# Changing a nanobody against a response regulator receiver protein

The target is a response regulator receiver protein from Thermodesulfobacteriota.

Target sequence: MTIHVLLVDDEVDFVQTLAERLRIRGMTVDTAHDGEHALQIVNDCGASVMVLDLRLPGMDGLEVLRHVRKQCPRMQVIMLTGHGGRKDEDSARVIGAYEYLNKPVDISQLSEVIAAAAEEAALQGAE

Starting nanobody, numbered sequentially along its chain: DVQLVESGGGLVQPGGSLRLSCAASESGVRLGRMAWYRQGPGEQRELVAVINTLGSTWYADSVKGRFTISRDNAKNMVYLLMSNLRPEDTAVYYCNRFLGTPWGQGTQVTVSS

Folding the sequences together gives this model.
């Protein structure tokens, strides 16, 4: 099964580069650059994994995470941010983020975390 | 739902150590992301530690540096090693899939002088 990833980050060049690298690794990747657009895409629950920046225009990443946990509980969320602290990590973990990563990230390592998160999403659907 | 059984609790003096174990009752079940929770007297159940299938861990501030969650995928086991125990760690401890149901009976840990 192809892993479907939604990347949510307001840094357009970073998102495009990351999306290209993940697509080369065989993933289907959608992108959003703010919380409102991310939530519009999430409503169909098509992605199994979201990679989500903590800081977004107009809506913080924790709010997006809360929405995903309510609307698409099988979707696994990986936080990937350059600006979060321990308190933000704790909040994300308690809400249900699969993992919390700081930028910069090694693409091979991120790909492994995405694959593990996709497996977790599949386990929740099978049960 | 996966049925899980907690064990290893007991009475221990402050500063002591215990290792809790968590086993799935059925072999061959994939456990995914696992967590330990605890519920103290008159309190809500709280998340203590989480481990994902890659071995990445997270700990609540109240236990960080003292507790270690681990897993043995071959034996389908999850553990919580508790060190330097304090009276406030007294609780019933539960393991579960992260955000999963239902809950087992738990295992009582009592830290008392």
């Amino acid at each position: 099964m192809t892993i479907h990833v939604l990347l949510v980050d307001d840094e357009v060049d970073f998102v495009q580069t990351l999306a290209e690298r993940l697509r080369i690794r065989g993933m289907t990747v959608d992108t959003a650059h703010d919380g409102e657009h991310a939530l519009q895409i999430v409503n169909d629950c098509g992605a199994s994994v979201m990679v989500l920046d903590l800081r977004l225009p107009g809506m913080d990443g924790l709010e997006v995470l809360r929405h995903v946990r309510k609307q698409c509980p099988r979707m696994q969320v990986i936080m990937l941010t350059g600006h979060g602290g321990r308190k933000d990590e704790d909040s994300a973990r308690v809400i249900g983020a699969y993992e919390y990563l700081n930028k910069p990230v090694d693409i091979s390592q991120l790909s492994e975390v995405i694959a593990a998160a996709a497996e977790e999403a599949a386990l929740q659907g099978a049960e | 739902d996966v049925q899980l059984v907690e064990s290893g609790g007991g009475l221990v003096q402050p500063g002591g150590s215990l290792r809790l174990s968590c086993a799935a009752s059925e072999s061959g079940v994939r456990l995914g992301r696992m967590a330990w929770y605890r519920q103290g007297p008159g309190e809500q159940r709280e998340l203590v530690a989480v481990i994902n299938t890659l071995g990445s861990t997270w700990y609540a501030d109240s236990v960080k540096g003292r507790f270690t969650i681990s897993r043995d995928n071959a034996k389908n086991m999850v553990y919580l090693l508790m060190s330097n125990l304090r009276p406030e760690d007294t609780a019933v401890y539960y393991c579960n899939r992260f955000l999963g149901t239902p809950w087992g009976q738990g295992t009582q840990v009592t830290v008392s002088s």

All structures and outcomes here are computed predictions, so experiments might show something different.

## Round 1: R33->F

Q: Is predicted binding worse or better with R33->F in the binder's CDR1?

A: Neither, so the starting design remains the current lead. Arginine hydrogen-bonds to target Q76 and the backbone of G96 and A97. Phenylalanine loses those bonds but lies against target A97, Y98 and E120. That packing, with new contacts from binder N52 and F98, may compensate.

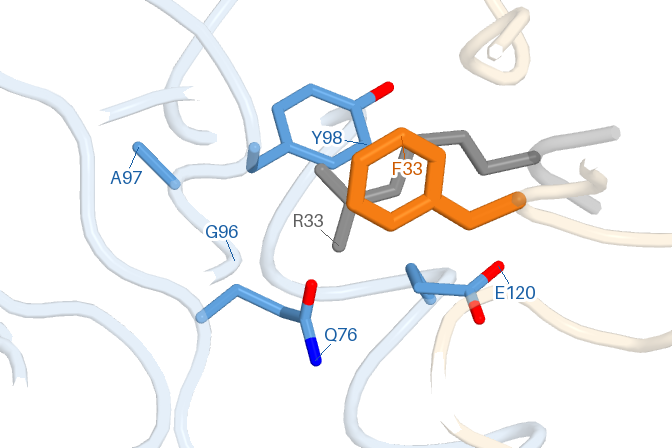
R33->F near target Q76, Y98 and E120, with the old side chain gray, the new one orange and target residues blue. These views use one predicted model apiece and draw its polar contacts as dashes; a bond that most other predictions lack is treated as absent in the text.

## Round 2: T53->S

Q: Would T53->S in CDR2 help or hurt the modelled interaction?

A: Neither, really, and threonine stays. Both hydroxyls hydrogen-bond to target Y98, suggesting that threonine's extra methyl adds little.

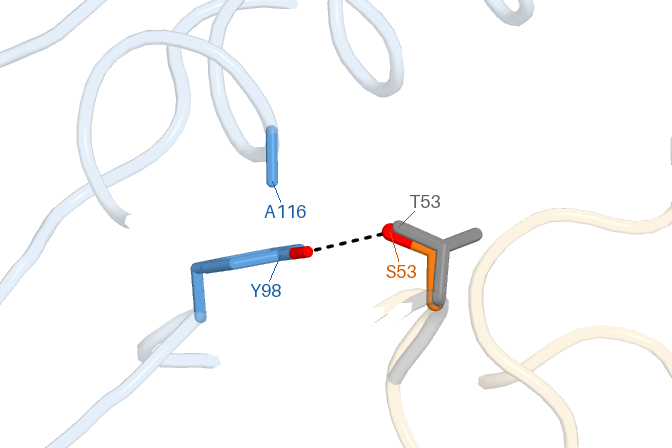
T53->S beside target Y98 and A116.

## Round 3: R33->N

Q: Could you tell me whether R33->N is likely to hurt the interaction?

A: No, predicted binding stays about the same, and the lead stands. Asparagine loses arginine's side-chain hydrogen bonds, but touches target Y98 and E120 and keeps the backbone bond to E120, which apparently suffices.

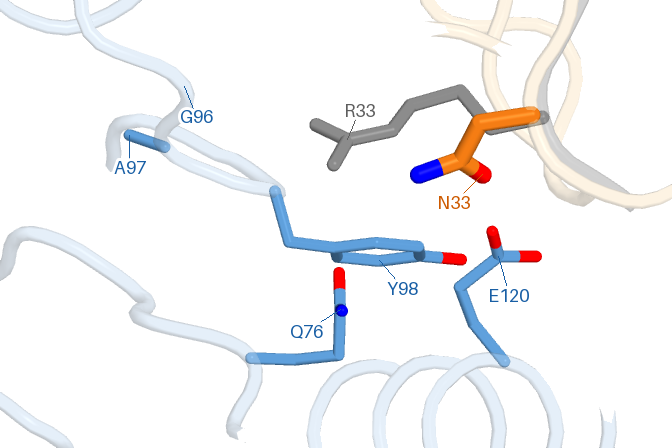
R33->N with target Q76, Y98 and E120.

## Round 4: S56->E

Q: Does the S56->E variant retain less predicted affinity than the current lead?

A: Yes, far less. This CDR2 serine hydrogen-bonds to target E99. The variant cannot be placed reliably, but repulsion between two glutamates is a plausible cause.

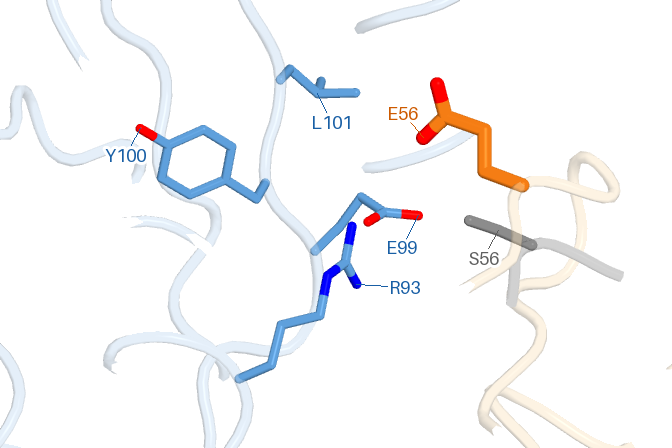
S56->E near target R93, E99 and L101.

## Round 5: W58->E

Q: Is computed binding worse or better with W58->E in CDR2?

A: Much worse, with no dependable bound structure. Tryptophan rests on target helix residues D90, R93 and V94 and hydrogen-bonds to D90. Glutamate probably sacrifices that broad contact while bringing like charge toward D90.

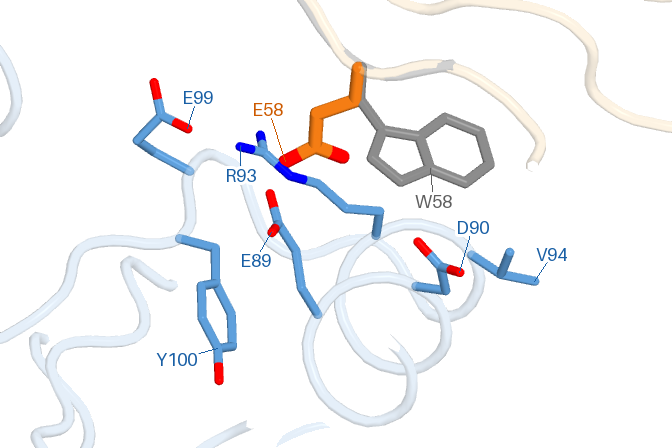
W58->E laid onto the earlier pose, by target D90, R93 and V94.

## Round 6: R30->K/R33->H/L54->G

Q: Would R30->K/R33->H/L54->G help or hurt the predicted interaction?

A: Hurt, badly, leaving the binding position uncertain. In the lead, CDR1's R30 forms a salt bridge with target E119, and CDR2's L54 sits against target E112, V113 and A116. Glycine would remove that packing and histidine might miss R33's bonds, but no single change can be blamed.

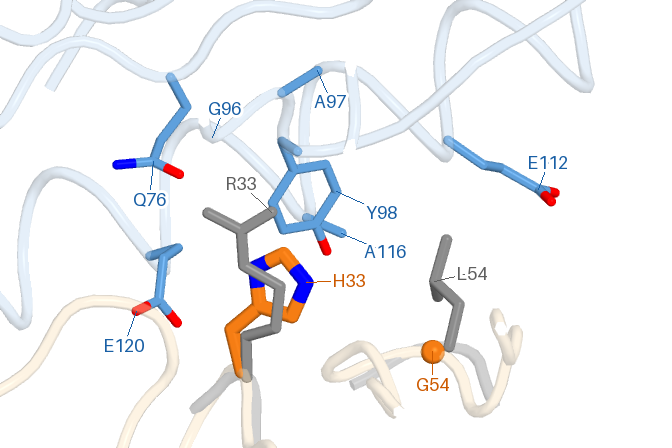
R33->H/L54->G among target Y98, E112, A116 and E120.

## Round 7: G28->L/N52->F/W58->Y

Q: Could you say whether G28->L/N52->F/W58->Y is likely to weaken binding?

A: Yes, a large loss is predicted, and no convincing complex emerges. Binder G28 has no steady contact in the lead, N52 touches target Y98, and binder W58 covers the target's D90 helix. Phenylalanine may crowd position 52, though the three effects cannot be separated.

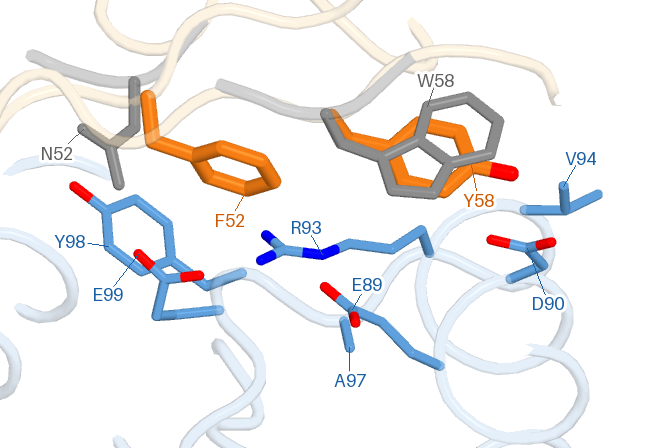
N52->F/W58->Y overlaid on the earlier pose, near target D90, R93 and Y98.

## Round 8: W58->Q

Q: Does the W58->Q variant keep less computed affinity than the current lead?

A: Yes, much less, and its placement is unreliable. Glutamine is neutral, so charge alone cannot explain both single substitutions here. Losing the ring against target R93 and V94 could.

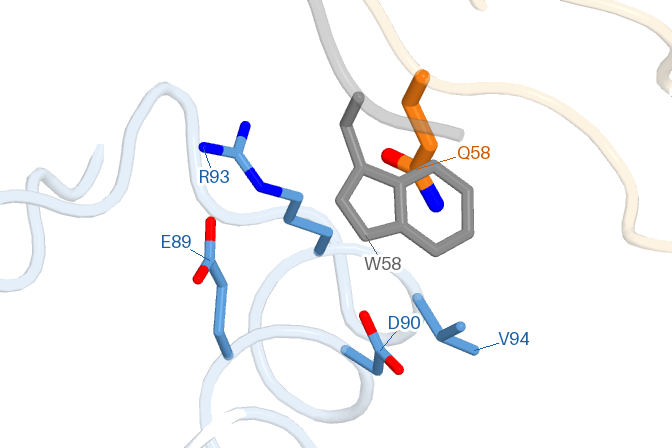
W58->Q facing target D90, R93 and V94.

## Round 9: L99->Q

Q: Is predicted binding worse or better with L99->Q in CDR3?

A: Better, and this becomes the current lead. Leucine only grazes target R69, I95 and G96. Glutamine hydrogen-bonds to R69 and the backbone of I95, probably using polar partners that leucine cannot satisfy. The gain comes despite binder R33 now lying near the similarly charged target R69.

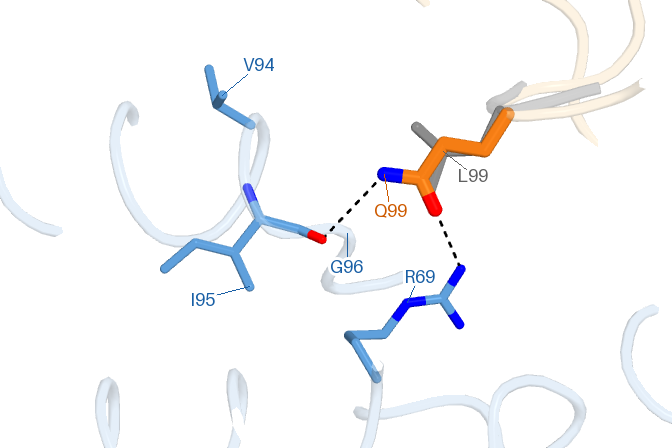
L99->Q beside target R69, I95 and G96.

## Round 10: R33->G/N52->Y/F98->W

Q: Would R33->G/N52->Y/F98->W help or hurt modelled binding?

A: Hurt, greatly, with no trustworthy pose. Glycine removes R33's side-chain bonds, while larger rings must fit where binder N52 meets target Y98 and binder F98 meets target G96. Any of these could contribute.

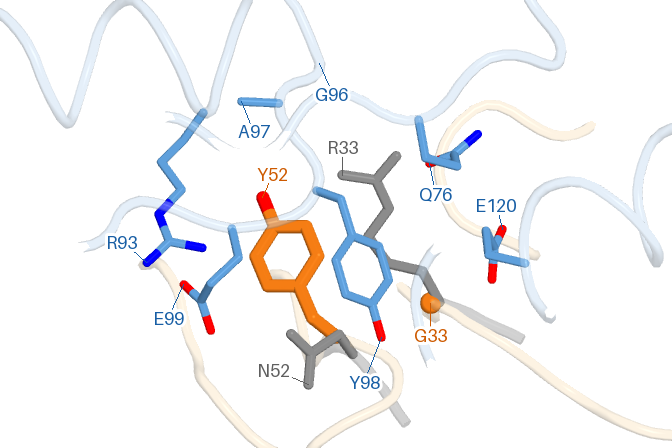
R33->G/N52->Y laid onto the earlier pose, by target Q76, G96 and Y98.

## Round 11: N52->D

Q: Can you tell me whether N52->D is likely to hurt the interaction?

A: Yes, predicted binding falls sharply and the arrangement becomes uncertain. Asparagine touches target Y98, next to E99. Aspartate is nearly the same size, which points to its negative charge as the problem.

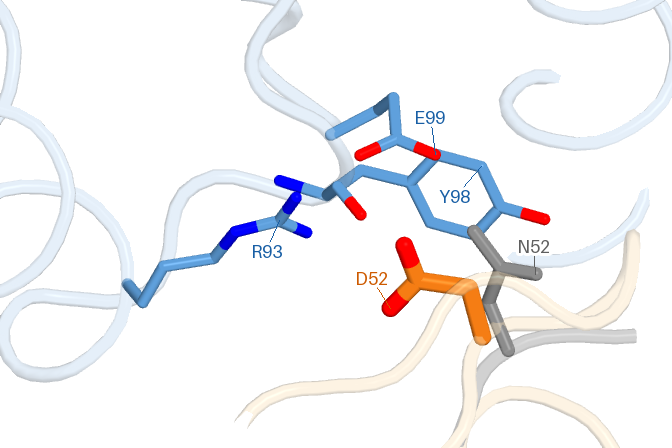
N52->D overlaid on the earlier pose, near target R93, Y98 and E99.

## Round 12: W58->Y/Y59->E/Q99->W

Q: Does W58->Y/Y59->E/Q99->W retain less predicted affinity than the current lead?

A: No, it holds more, and all three changes carry forward. Binder Y58 keeps the hydrogen bond to target D90 and lies along E89, D90 and R93. Binder position 59, previously without steady contact, bonds through its backbone to target R86.

Binder W99 trades glutamine's bonds for one to target E120 and spreads its large ring over L123, Q124 and E127. Elsewhere, binder F98 gains a backbone bond to target R69, and binder T53 loses its bond to target Y98. The added packing may help, but the credit belongs to the combination.

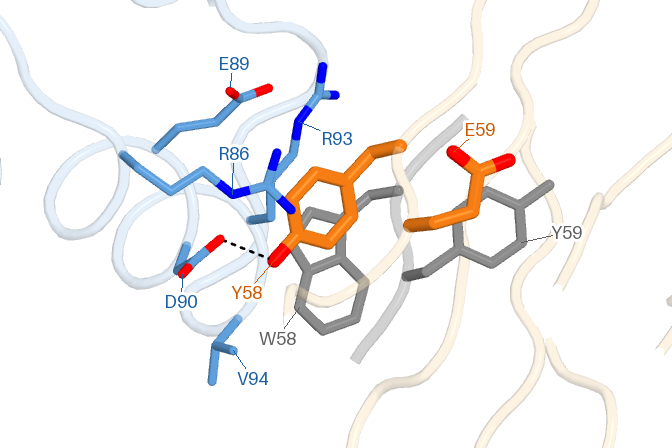
W58->Y/Y59->E with target R86, E89, D90 and R93.

## Round 13: R33->K

Q: Is computed binding worse or better with R33->K?

A: Far worse. Lysine keeps the bonds to target G96, A97 and E120 but loses the packing against Y98, while other contacts shift both ways. Arginine, phenylalanine and asparagine all offer Y98 a flat group, which may matter, although the contacts hardly explain so large a drop.

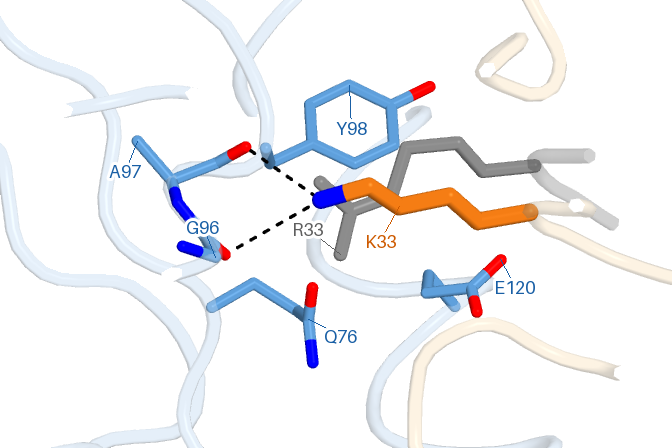
R33->K near target G96, A97, Y98 and E120.

## Round 14: G32->L/L54->I/Y58->R

Q: Would G32->L/L54->I/Y58->R help or hurt the predicted interaction?

A: Hurt, severely, leaving no reliable complex. Leucine adds bulk where binder G32 skims target E120 and L123, isoleucine reshapes a helix contact, and arginine replaces the ring beside target R93. Their individual costs are unknown.

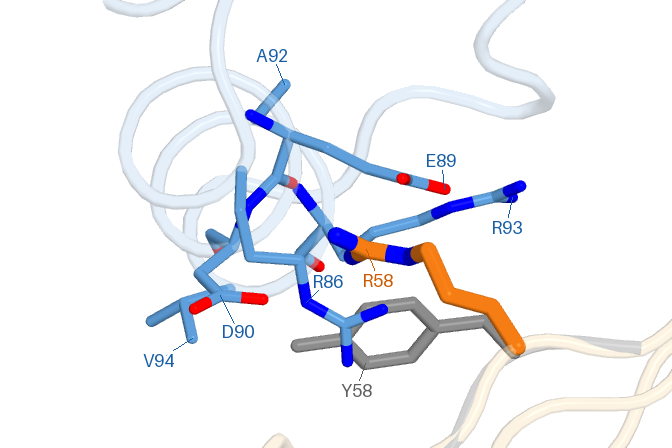
Y58->R laid onto the earlier pose, by target E89, D90 and R93.

## Round 15: L31->N

Q: Could you say whether L31->N in CDR1 is likely to weaken binding?

A: Yes, the predicted loss is large. Both residues merely brush target L123, so the effect seems indirect, perhaps through loop shape. Binder R30, L47 and F98 lose contacts with target L123, V94 and R69 respectively, though binder D61 gains a salt bridge to target R86.

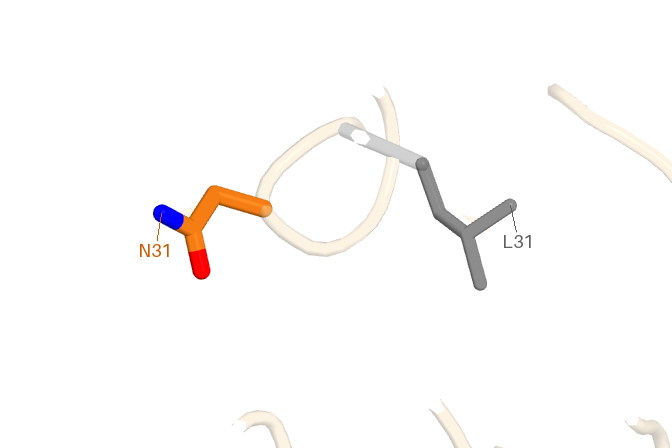
L31->N, with the old binder laid onto the new pose and no target residue near enough to draw.

## Round 16: N52->E

Q: Does the N52->E variant retain less modelled affinity than the current lead?

A: Yes, far less, and it has no clear placement. In this lead, N52 touches target Y98 and hydrogen-bonds to E99. Like aspartate, glutamate lacks the amide donor and probably repels E99.

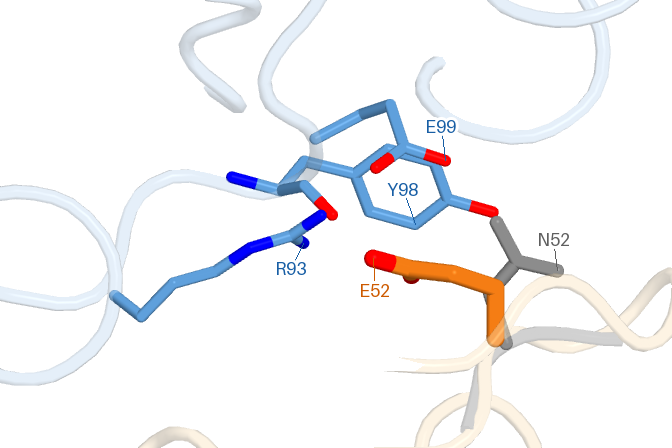
N52->E overlaid on the earlier pose, near target R93, Y98 and E99.

## Round 17: S56->Y

Q: Is predicted binding worse or better with S56->Y?

A: Better, and it joins the current lead. Serine's hydrogen bond to target E99 gives way to packing against E99, Q109 and V113, plus a bond to Q109. The long, neutral side chain seems to reach surface that serine cannot, without glutamate's repulsion.

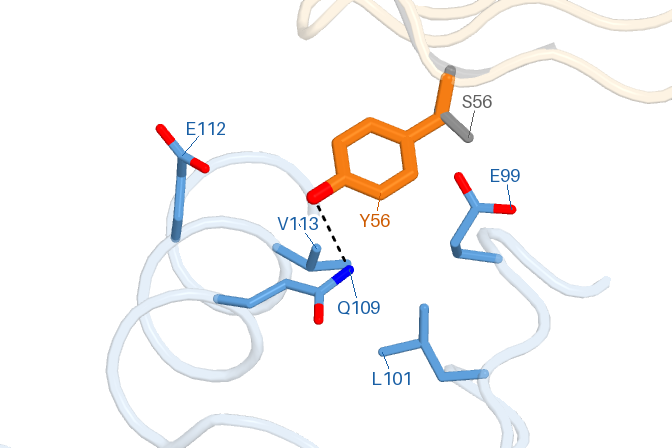
S56->Y among target E99, Q109 and V113.

## Round 18: Y58->W

Q: Would Y58->W help or hurt the computed interaction?

A: Neither, really, so tyrosine stays. Both rings cover target E89, D90 and R93 and hydrogen-bond to D90. This suggests that the other changes drive the outcomes of rounds 7 and 12.

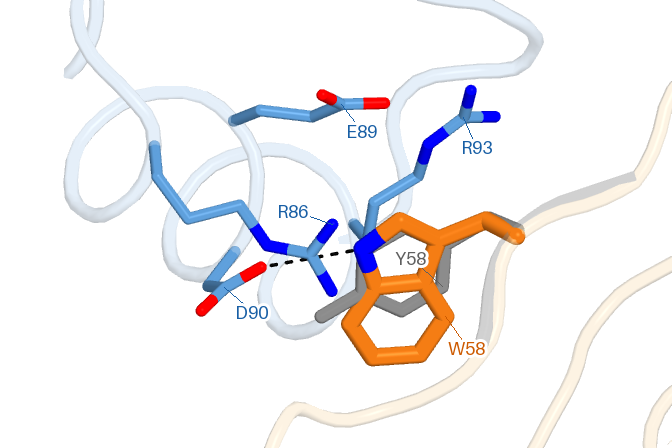
Y58->W against target E89, D90 and R93.

## Round 19: R33->W

Q: Could you tell me whether R33->W is likely to hurt the interaction?

A: Yes, predicted binding is far weaker, with no credible pose. Arginine fits against target G96, A97 and Y98. Since phenylalanine is tolerated in the starting design, tryptophan may simply be too bulky.

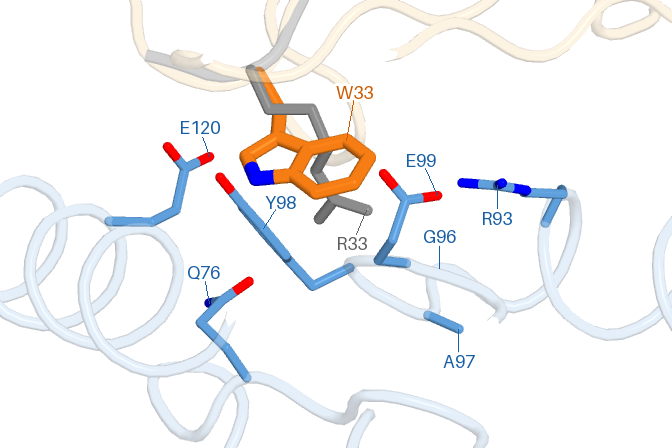
R33->W laid onto the earlier pose, by target G96, A97, Y98 and E120.

## What this target wants from a binder

The best design carries S56->Y/W58->Y/Y59->E/L99->W. It is predicted to bind far better than the start, with a confidently modelled interface.

Final sequence: DVQLVESGGGLVQPGGSLRLSCAASESGVRLGRMAWYRQGPGEQRELVAVINTLGYTYEADSVKGRFTISRDNAKNMVYLLMSNLRPEDTAVYYCNRFWGTPWGQGTQVTVSS

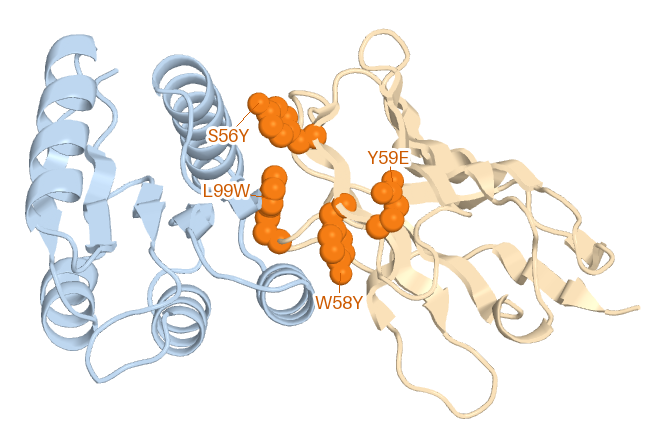
The final complex, with the target pale blue, the binder pale orange and side chains that differ from the start as orange spheres.

The predictions favor aromatic side chains against the target's helices. Binder position 58 suits tyrosine or tryptophan, covering target R93 and bonding to D90. Position 56 suits tyrosine, reaching target Q109 and V113. Binder W99, supported only in combination with E59 and Y58, rests on target E120, L123 and Q124.

Near target Y98 and E99, they favor a small neutral amide at binder position 52 and a side chain at 33, such as arginine, that keeps contact with Y98. Binder L31 appears worth preserving despite its slight contact. Binder L54's packing and the salt bridges from R30 and R97 to target E119 and E127 persist, though none is tested alone.

The predictions disfavor acids at binder positions 52 and 56, loss of the ring at 58, lysine or tryptophan at 33, and asparagine at 31.